Designing a minibinder against a class I SAM-dependent methyltransferase

A phenylalanine, set with two valines between a pair of prolines, marked this site on a class I SAM-dependent methyltransferase from Pseudomonadota. A short strand and another proline-bearing loop lay alongside. All structures and outcomes here came from prediction, and no affinity was measured.

Target sequence: MSLSQSVHDASVMSPTDAISEFMNPGCQRLLDIGCGAGHLSDDLVSGRRTVVALDPFVVPGAPALRIQGDAAPLPVVDDIFDSVLFHWSLHHVPQDQMSLALSEAVRVLTQNGVLYVVEPEPIGSWHEVCQSFHDETAVQNSAAVEVDFLVERSAGRRRRAYYFYEDHFDHFDEWVTELMEMPHNNYCEKAVRSELVKDQFERCRETDKYVLRQRVRMDEIRWD

Starting 82-residue binder: SIEEYIKKVEELKERLEKGEKVTAGELNDILVELQREGYIPEDFFVDKKDSSLYNPSYDDQPVSKEQIEAMLEMLRKKKEKE

Modelled complex:
Amino acid sequence: MSLSQSVHDASVMSPTDAISEFMNPGCQRLLDIGCGAGHLSDDLVSGRRTVVALDPFVVPGAPALRIQGDAAPLPVVDDIFDSVLFHWSLHHVPQDQMSLALSEAVRVLTQNGVLYVVEPEPIGSWHEVCQSFHDETAVQNSAAVEVDFLVERSAGRRRRAYYFYEDHFDHFDEWVTELMEMPHNNYCEKAVRSELVKDQFERCRETDKYVLRQRVRMDEIRWD
Amino acid sequence: SIEEYIKKVEELKERLEKGEKVTAGELNDILVELQREGYIPEDFFVDKKDSSLYNPSYDDQPVSKEQIEAMLEMLRKKKEKE
């Protein structure tokens, strides 16, 4: 599987495979901003790469080094990381702080450092099924606009690729159970189990499983 | 004990509820102690005295009630598993 610059040619990929293919293979010191439980950060650690995983609601884990903090400001010194990553996290930064969070990411990058911003788009069956009770369109669009502003104001050079994130479920109740168990979500179960949502989930049936897809955009920004 | 740390974090929560400032440094000090005593894996948290990585001016940043409540939940789950 490979990344595509065109949405029409984008492949289904795991998040780890997608970012691993997209990132500079020479990345040795990575900051993962908004790491959540840190599973991706842990997967990205290697013998040549250290990862610092930052989240305001940090959870113990290994082998990535955890640091508790927000993105605006970052708890780290200038000019230290050769890569900084927002993975599905920039859209959760308050809109009035997104510009500062991106500027902070640039501050902590080394001179030849690279910024990666990976964001879901409000496109695909994951979005459509959840839209009536959890619509992230506005925050996802704001994150996209703020990356555009950063590229423009800093004269950055952007490379962009796309992939589809895909989940499979055996039935509706499994999906509801997993959705309600997601950390930091305040979904109303009655809304999740509405007839509208059930009908939209049923439309996602493919052969013997339900398939939910999310289109994902990946931006690489350099200043060389 | 885990119970001692739950009490320390509950005291931070009470200070927030009274309108007092609770800082990132205070919360992170508890995390470092948990690590030192073996409740959290060694080297889990970035050493805040490591001036090559950690910015000490961050210690003065305020923390939210939600951050404190998340730490309490983590500690209570660890106590249940004892």
């Amino acid at each position: 599987m490979s990344l595509s610059q065109s949405v029409h040619d984008a492949s289904v990929m795991s998040p780890t495979d997608a970012i691993s293919e997209f990132m500079n293979p020479g990345c040795q010191r990575l900051l993962d901003i908004g790491c959540g439980a840190g599973h991706l950060s842990d997967d990205l650690v290697s013998g040549r790469r250290t990862v610092v995983a930052l989240d305001p609601f940090v959870v113990p884990g290994a082998p990535a080094l955890r640091i508790q903090g927000d993105a605006a400001p970052l708890p780290v010194v200038d000019d230290i990381f050769d890569s900084v990553l927002f993975h599905w996290s920039l859209h959760h930064v308050p809109q009035d702080q997104m510009s500062l969070a991106l500027s902070e990411a640039v501050r902590v990058l080394t001179q030849n450092g690279v910024l990666y911003v990976v964001e879901p788009e409000p496109i695909g069956s994951w979005h459509e099924v959840c839209q009536s009770f959890h619509d992230e369109t506005a925050v996802q669009n704001s994150a996209a606009v703020e990356v555009d502003f950063l590229v423009e104001r800093s004269a950055g050079r952007r490379r962009r690729a796309y992939y589809f994130y895909e989940d499979h479920f055996d039935h509706f109740d499994e999906w509801v159970t997993e959705l309600m168990e997601m950390p930091h979500n305040n979904y109303c179960e009655k809304a999740v189990r509405s007839e509208l949502v059930k009908d939209q989930f049923e439309r996602c049936r493919e052969t013997d499983k339900y398939v939910l897809r999310q289109r994902v955009r990946m931006d690489e920004i350099r200043w060389d | 004990s885990i119970e001692e740390y739950i009490k320390k974090v509950e005291e931070l929560k009470e200070r927030l509820e009274k309108g007092e400032k609770v800082t990132a440094g205070e919360l992170n000090d508890i995390l470092v102690e948990l690590q030192r005593e073996g409740y959290i894996p060694e080297d889990f948290f970035v050493d805040k005295k490591d001036s090559s990585l950690y910015n000490p001016s961050y210690d003065d940043q305020p923390v939210s009630k939600e951050q404190i409540e998340a730490m309490l939940e983590m500690l209570r789950k660890k106590k249940e598993k004892e």

The first mutant combined Phe44 to Leu, Leu53 to Val and Tyr58 to Leu. Loop residues Phe44 and Leu53 had packed on the target's Val58 to Pro60 and Arg66, and its Val76, Ile80 and Phe81, respectively. Helical Tyr58 had covered the target's Gly69 and Pro73 to Pro75. This mutant was predicted to engage the target far less strongly than the starting design. No reliable pose emerged. Shrinking all three side chains may have removed too much hydrophobic surface.

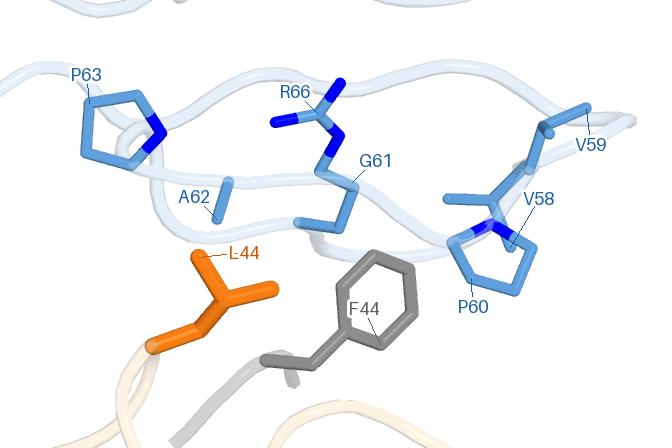
Phe44 to Leu, overlaid on the earlier pose by the target's Val58 to Pro63 and Arg66, with the old side chain gray, the new one orange and target residues blue. Dashes in these pictures mark polar contacts in a single prediction; the text follows the consensus of the predictions, so the two can differ.

Val46 to Leu changed a loop residue that touched the target's Ile67 and formed a backbone hydrogen bond with its Arg66. Predicted affinity stayed about where it was, and the starting design was kept. Leucine reached the target's Leu65 as well as Ile67, but the hydrogen bond and some packing by the binder's Leu53 disappeared, so gains and losses perhaps cancelled.

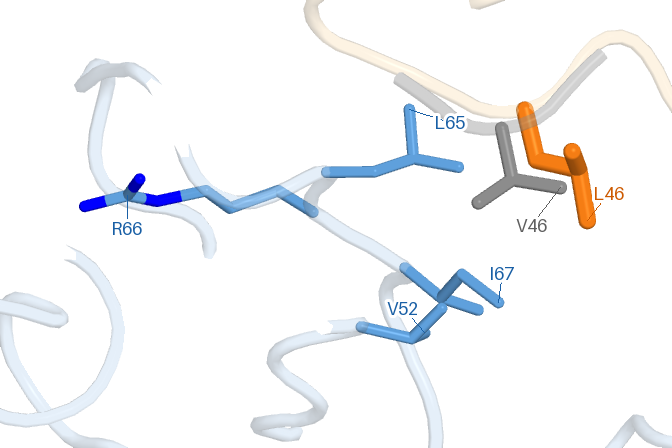
Val46 to Leu beside the target's Val52, Leu65, Arg66 and Ile67.

Asn55 to Tyr altered a loop residue whose backbone bonded to the target's Pro75 and which packed on its Val76 and Val77. For predicted binding, the replacement was severely detrimental. The complex could not be modelled with confidence. A bulky ring may not have fitted where the backbones ran so close.

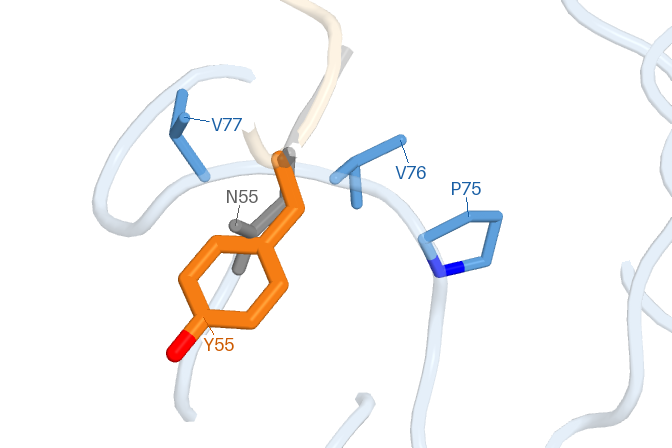
Asn55 to Tyr near the target's Pro75, Val76 and Val77.

The next mutant carried Asp43 to Asn, Tyr58 to Thr and Gln61 to Ser. In the binder's loops, Asp43 had grazed the target's Leu65 and Gln61 had rested on its Pro73. Tyr58, besides packing, had hydrogen-bonded to the backbone of the target's Asp70. The mutant was expected to bind much less tightly, and it gave no dependable pose. Loss of the tyrosine was a plausible cause, though it was not tested alone.

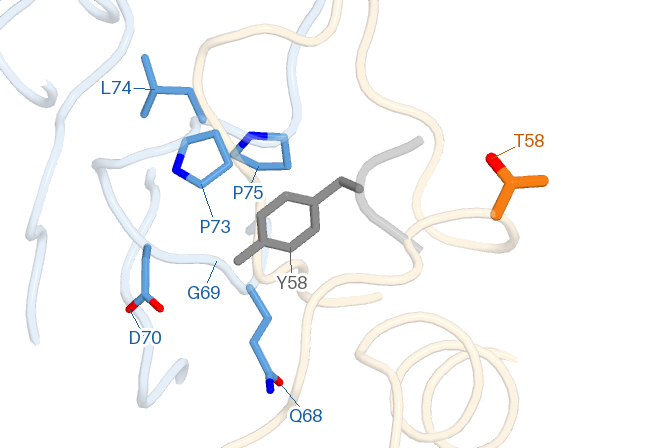
Tyr58 to Thr, overlaid on the earlier pose by the target's Gly69, Asp70 and Pro73 to Pro75.

Leu53 to Met replaced the loop side chain lying against the target's Val76, Ile80 and Phe81. In the prediction, this mutant engaged the target far more strongly, and it became the best design so far. Methionine kept the backbone bond to the target's Val77 but packed on its Val52 instead. The binder's Phe45 also gained the target's Val59 and Pro60. A longer, unbranched side chain probably reached further into the hydrophobic patch and let the loop settle differently.

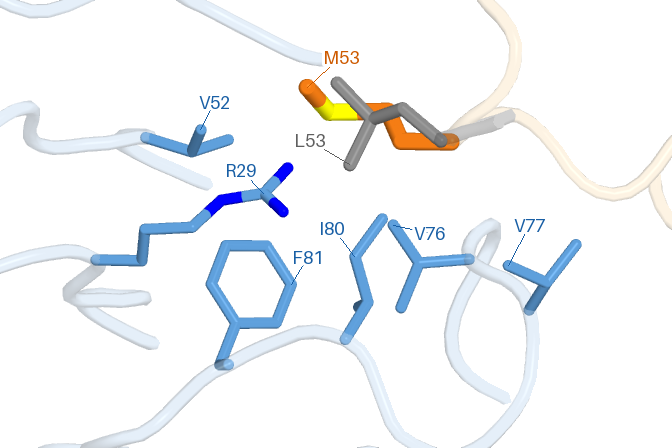
Leu53 to Met among the target's Val52, Val76, Val77, Ile80 and Phe81.

On that background, Tyr54 to Glu changed a loop residue that lay on the target's Pro75. The replacement appeared to leave computed affinity far lower, with no trustworthy pose. Aromatic rings stack well on proline, and a carboxylate was probably a poor substitute on this nonpolar surface.

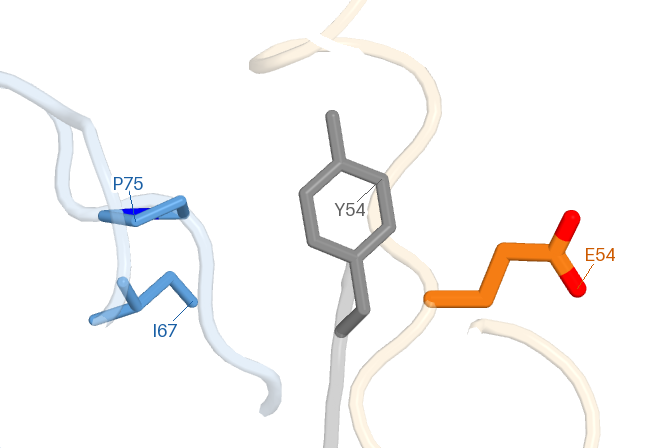
Tyr54 to Glu, overlaid on the earlier pose by the target's Ile67 and Pro75.

Leu27 to Val, Gln67 to Asn and Met74 to Arg came together, all in helices. Leu27 had brushed the target's Gln68, Gln67 had contacted its Pro56 and Phe57, and Met74 had packed on its Pro60. The combination was highly detrimental to predicted binding. Arg74 formed a salt bridge with the target's Asp55, Asn67 bonded to its Asp70 and Val27 packed on its Gln68. However, the binder's Phe45 lost the target's Val59 and Pro60, and the new polar contacts may not have repaid that loss.

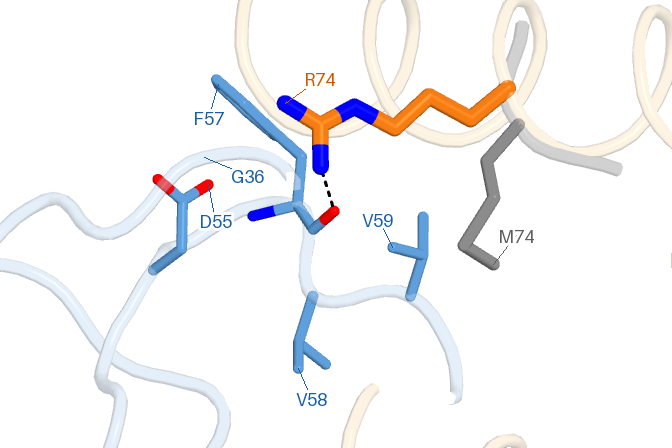
Met74 to Arg near the target's Asp55 and Phe57 to Val59, with the old binder laid onto the new pose.

Another mutant joined Leu27 to Thr, Glu42 to Gln and Phe44 to Glu. Leu27 had only skimmed the target, loop residue Glu42 had made no lasting contact, and Phe44 had by now been lying on the target's Pro60, Gly61 and Ala62. The mutant was expected to bind more tightly, and all three replacements were carried forward with Met53. Glu44 hydrogen-bonded to the backbone of the target's Gly61 and kept the backbone bond to its Arg66. Thr27 made no steady contact, and Gln42 grazed the target's Leu65. An exposed backbone amide could suit a carboxylate, but the gain could not be assigned to one replacement.

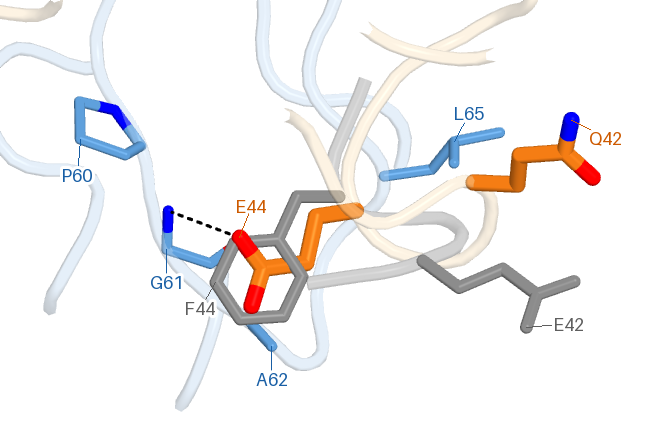
Phe44 to Glu and Glu42 to Gln beside the target's Pro60 to Ala62 and Leu65.

Glu44 to Leu then changed the residue bonded to the target's Gly61. This mutant was modelled as engaging the target much less strongly than the best design so far. Leucine packed on the target's Pro60 and retained the backbone bond to its Arg66, but the pose shifted and the binder's Leu31 and Phe45 lost packing. The bond to Gly61, which leucine's side chain could not make, had probably helped position the loop.

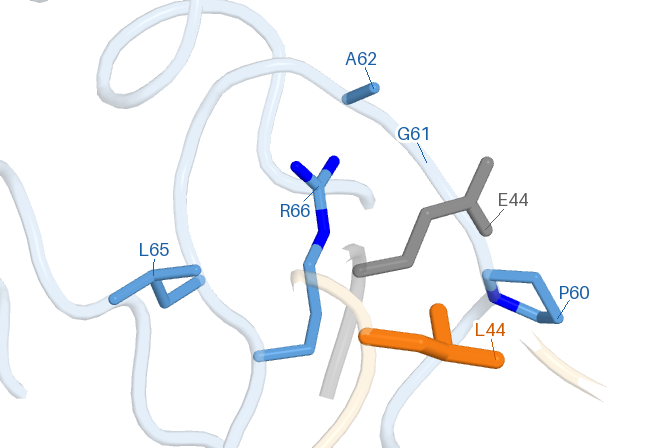
Glu44 to Leu by the target's Pro60 to Ala62, Leu65 and Arg66.

Tyr54 to Ile was tried with Glu66 to Leu and Glu73 to Asp, both in the last helix. Tyr54 had covered the target's Pro75, Glu66 had leaned on its Phe57, and Glu73 had lacked a steady partner. Together they left predicted affinity far lower. Leu66 met the target's Pro56 and Asp73 its Phe57, but Ile54 hardly reached Pro75, and the binder's Tyr58 lost its bond to the target's Asp70 backbone. Hydrophobicity alone may not have replaced the flat ring at 54, although the helix replacements could also have contributed.

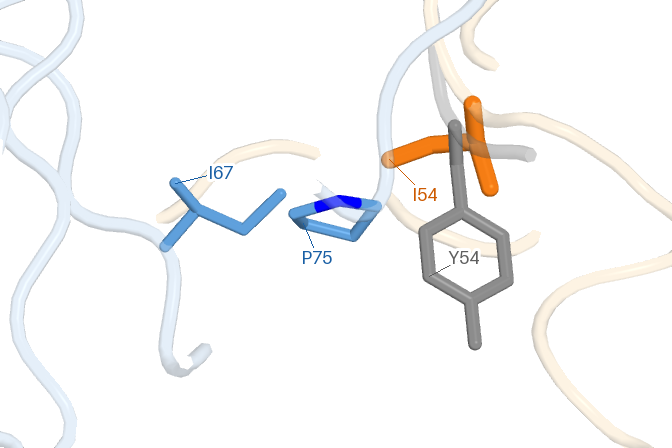
Tyr54 to Ile beside the target's Ile67 and Pro75.

Glu44 to Met, Met53 to Val and Tyr54 to Val altered the loop residues that contacted the target's Gly61, Val52 and Pro75, respectively. For modelled binding, the set was very detrimental. The binder adopted a different pose in which neither valine held a contact, while Met44 took over the target's Val52 and the backbone bond to its Val77. That swap suggested the patch suited methionine, though it did not rescue the design.

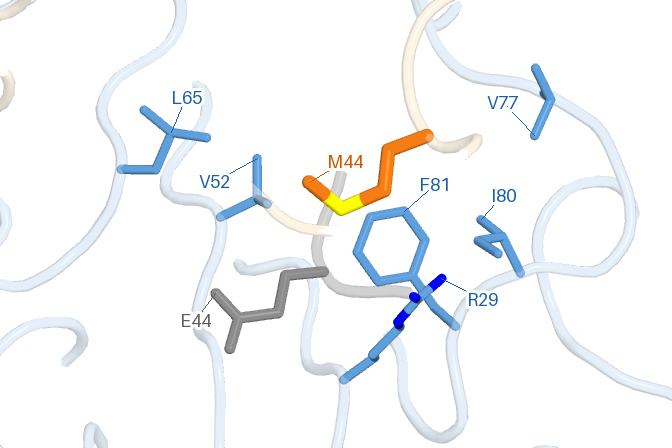
Glu44 to Met near the target's Val52, Val77, Ile80 and Phe81, with the old binder laid onto the new pose.

A further mutant held Leu31 to Phe, Met53 to Ala and Tyr58 to Lys. Helical Leu31 had packed on the target's Val58, Met53 on its Val52, and Tyr58 across its Pro73 to Pro75 while bonding to its Asp70. The mutant was expected to bind far less tightly, and its placement was uncertain. Alanine probably left the hydrophobic patch unfilled, and lysine offered no ring to the prolines, but the effects were not separated.

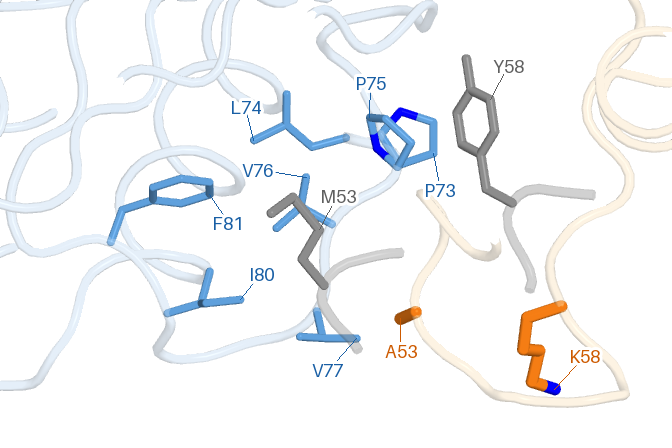
Tyr58 to Lys and Met53 to Ala, overlaid on the earlier pose by the target's Pro73 to Val77, Ile80 and Phe81.

Glu44 to Leu, Phe45 to Ile and Val46 to Arg rewrote consecutive loop residues. Glu44 had bonded to the target's Gly61, Phe45 had packed on its Val58, Pro60 and Arg66, and Val46 on its Leu65 and Ile67. Predicted engagement was much weaker than for the best design so far, and no credible pose was found. Leu44 had already been costly alone, so little could be inferred about the other two.

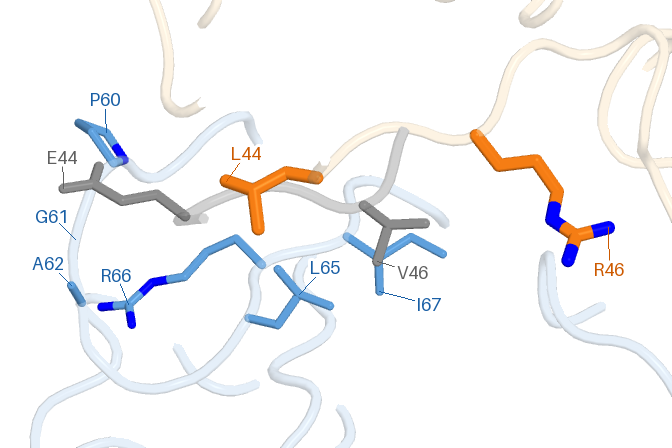
Glu44 to Leu and Val46 to Arg, overlaid on the earlier pose by the target's Pro60 to Ala62 and Leu65 to Ile67.

Gln67 to Asn, now by itself, shortened a helical side chain that packed on the target's Phe57 and hydrogen-bonded to its Asp70 and Pro56 backbone. It seemed to leave predicted affinity lower. Asparagine kept only the Pro56 bond. Here, as in the earlier combination, it did not reach all three partners, probably because it was a methylene too short.

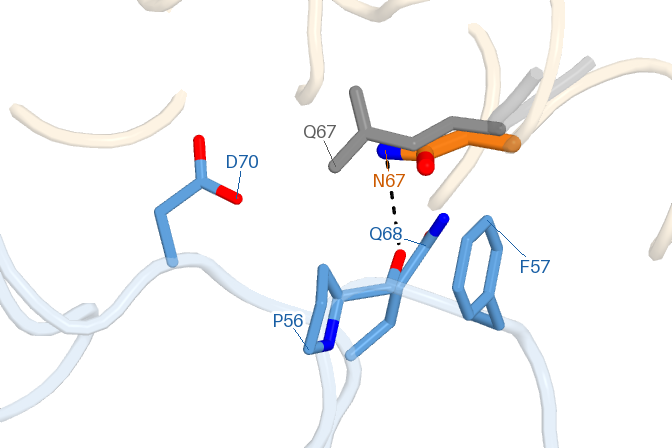
Gln67 to Asn among the target's Pro56, Phe57, Gln68 and Asp70.

Asp43 to Val changed a loop residue in marginal contact with the target's Leu65. It was strongly detrimental to computed binding. Valine merely brushed the target's Arg66, so its own contacts explained little. The neighbouring Glu44, however, lost its packing on the target's Gly61 and its backbone bond to Arg66, suggesting that aspartate had supported the loop's shape.

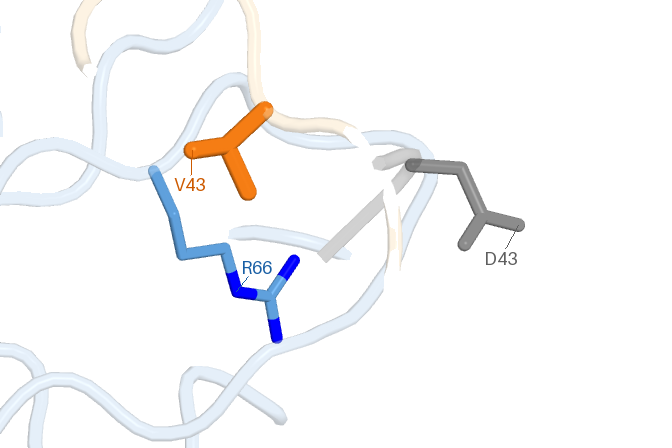
Asp43 to Val near the target's Arg66, with the old binder laid onto the new pose.

The best design overall carried Leu27 to Thr, Glu42 to Gln, Phe44 to Glu and Leu53 to Met. Its interface was confidently modelled, and its predicted binding was far better than at the start.

Final sequence: SIEEYIKKVEELKERLEKGEKVTAGETNDILVELQREGYIPQDEFVDKKDSSMYNPSYDDQPVSKEQIEAMLEMLRKKKEKE

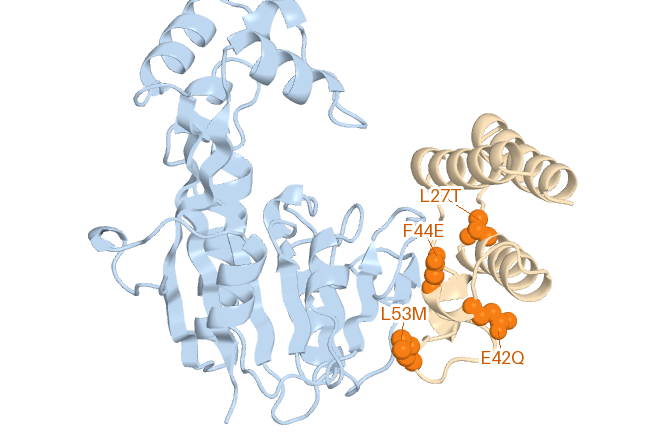
The final complex, with the target pale blue, the binder pale orange and the side chains that differ from the start as orange spheres.

The predictions favored a binder loop making backbone bonds to the target's Arg66 (from positions 44 and 46), Val77 (from 53) and Pro75 (from 55). Along that loop, they preferred methionine at 53 against the target's Val52, tyrosine at 54 on its Pro75, compact asparagine at 55, and glutamate over leucine at 44 beside its Gly61. Position 46 accepted valine or leucine. Glutamine at 67 best bridged the target's Pro56, Phe57 and Asp70. Tyr58 over the target's Pro73 to Pro75, and Phe45 and Met74 on its Val58 and Pro60, also looked worth keeping, although they were only replaced in combinations.

The predictions argued against a negative charge at 54, a bulky ring at 55, a shorter amide at 67 and valine at 43, where even a residue with little direct contact mattered.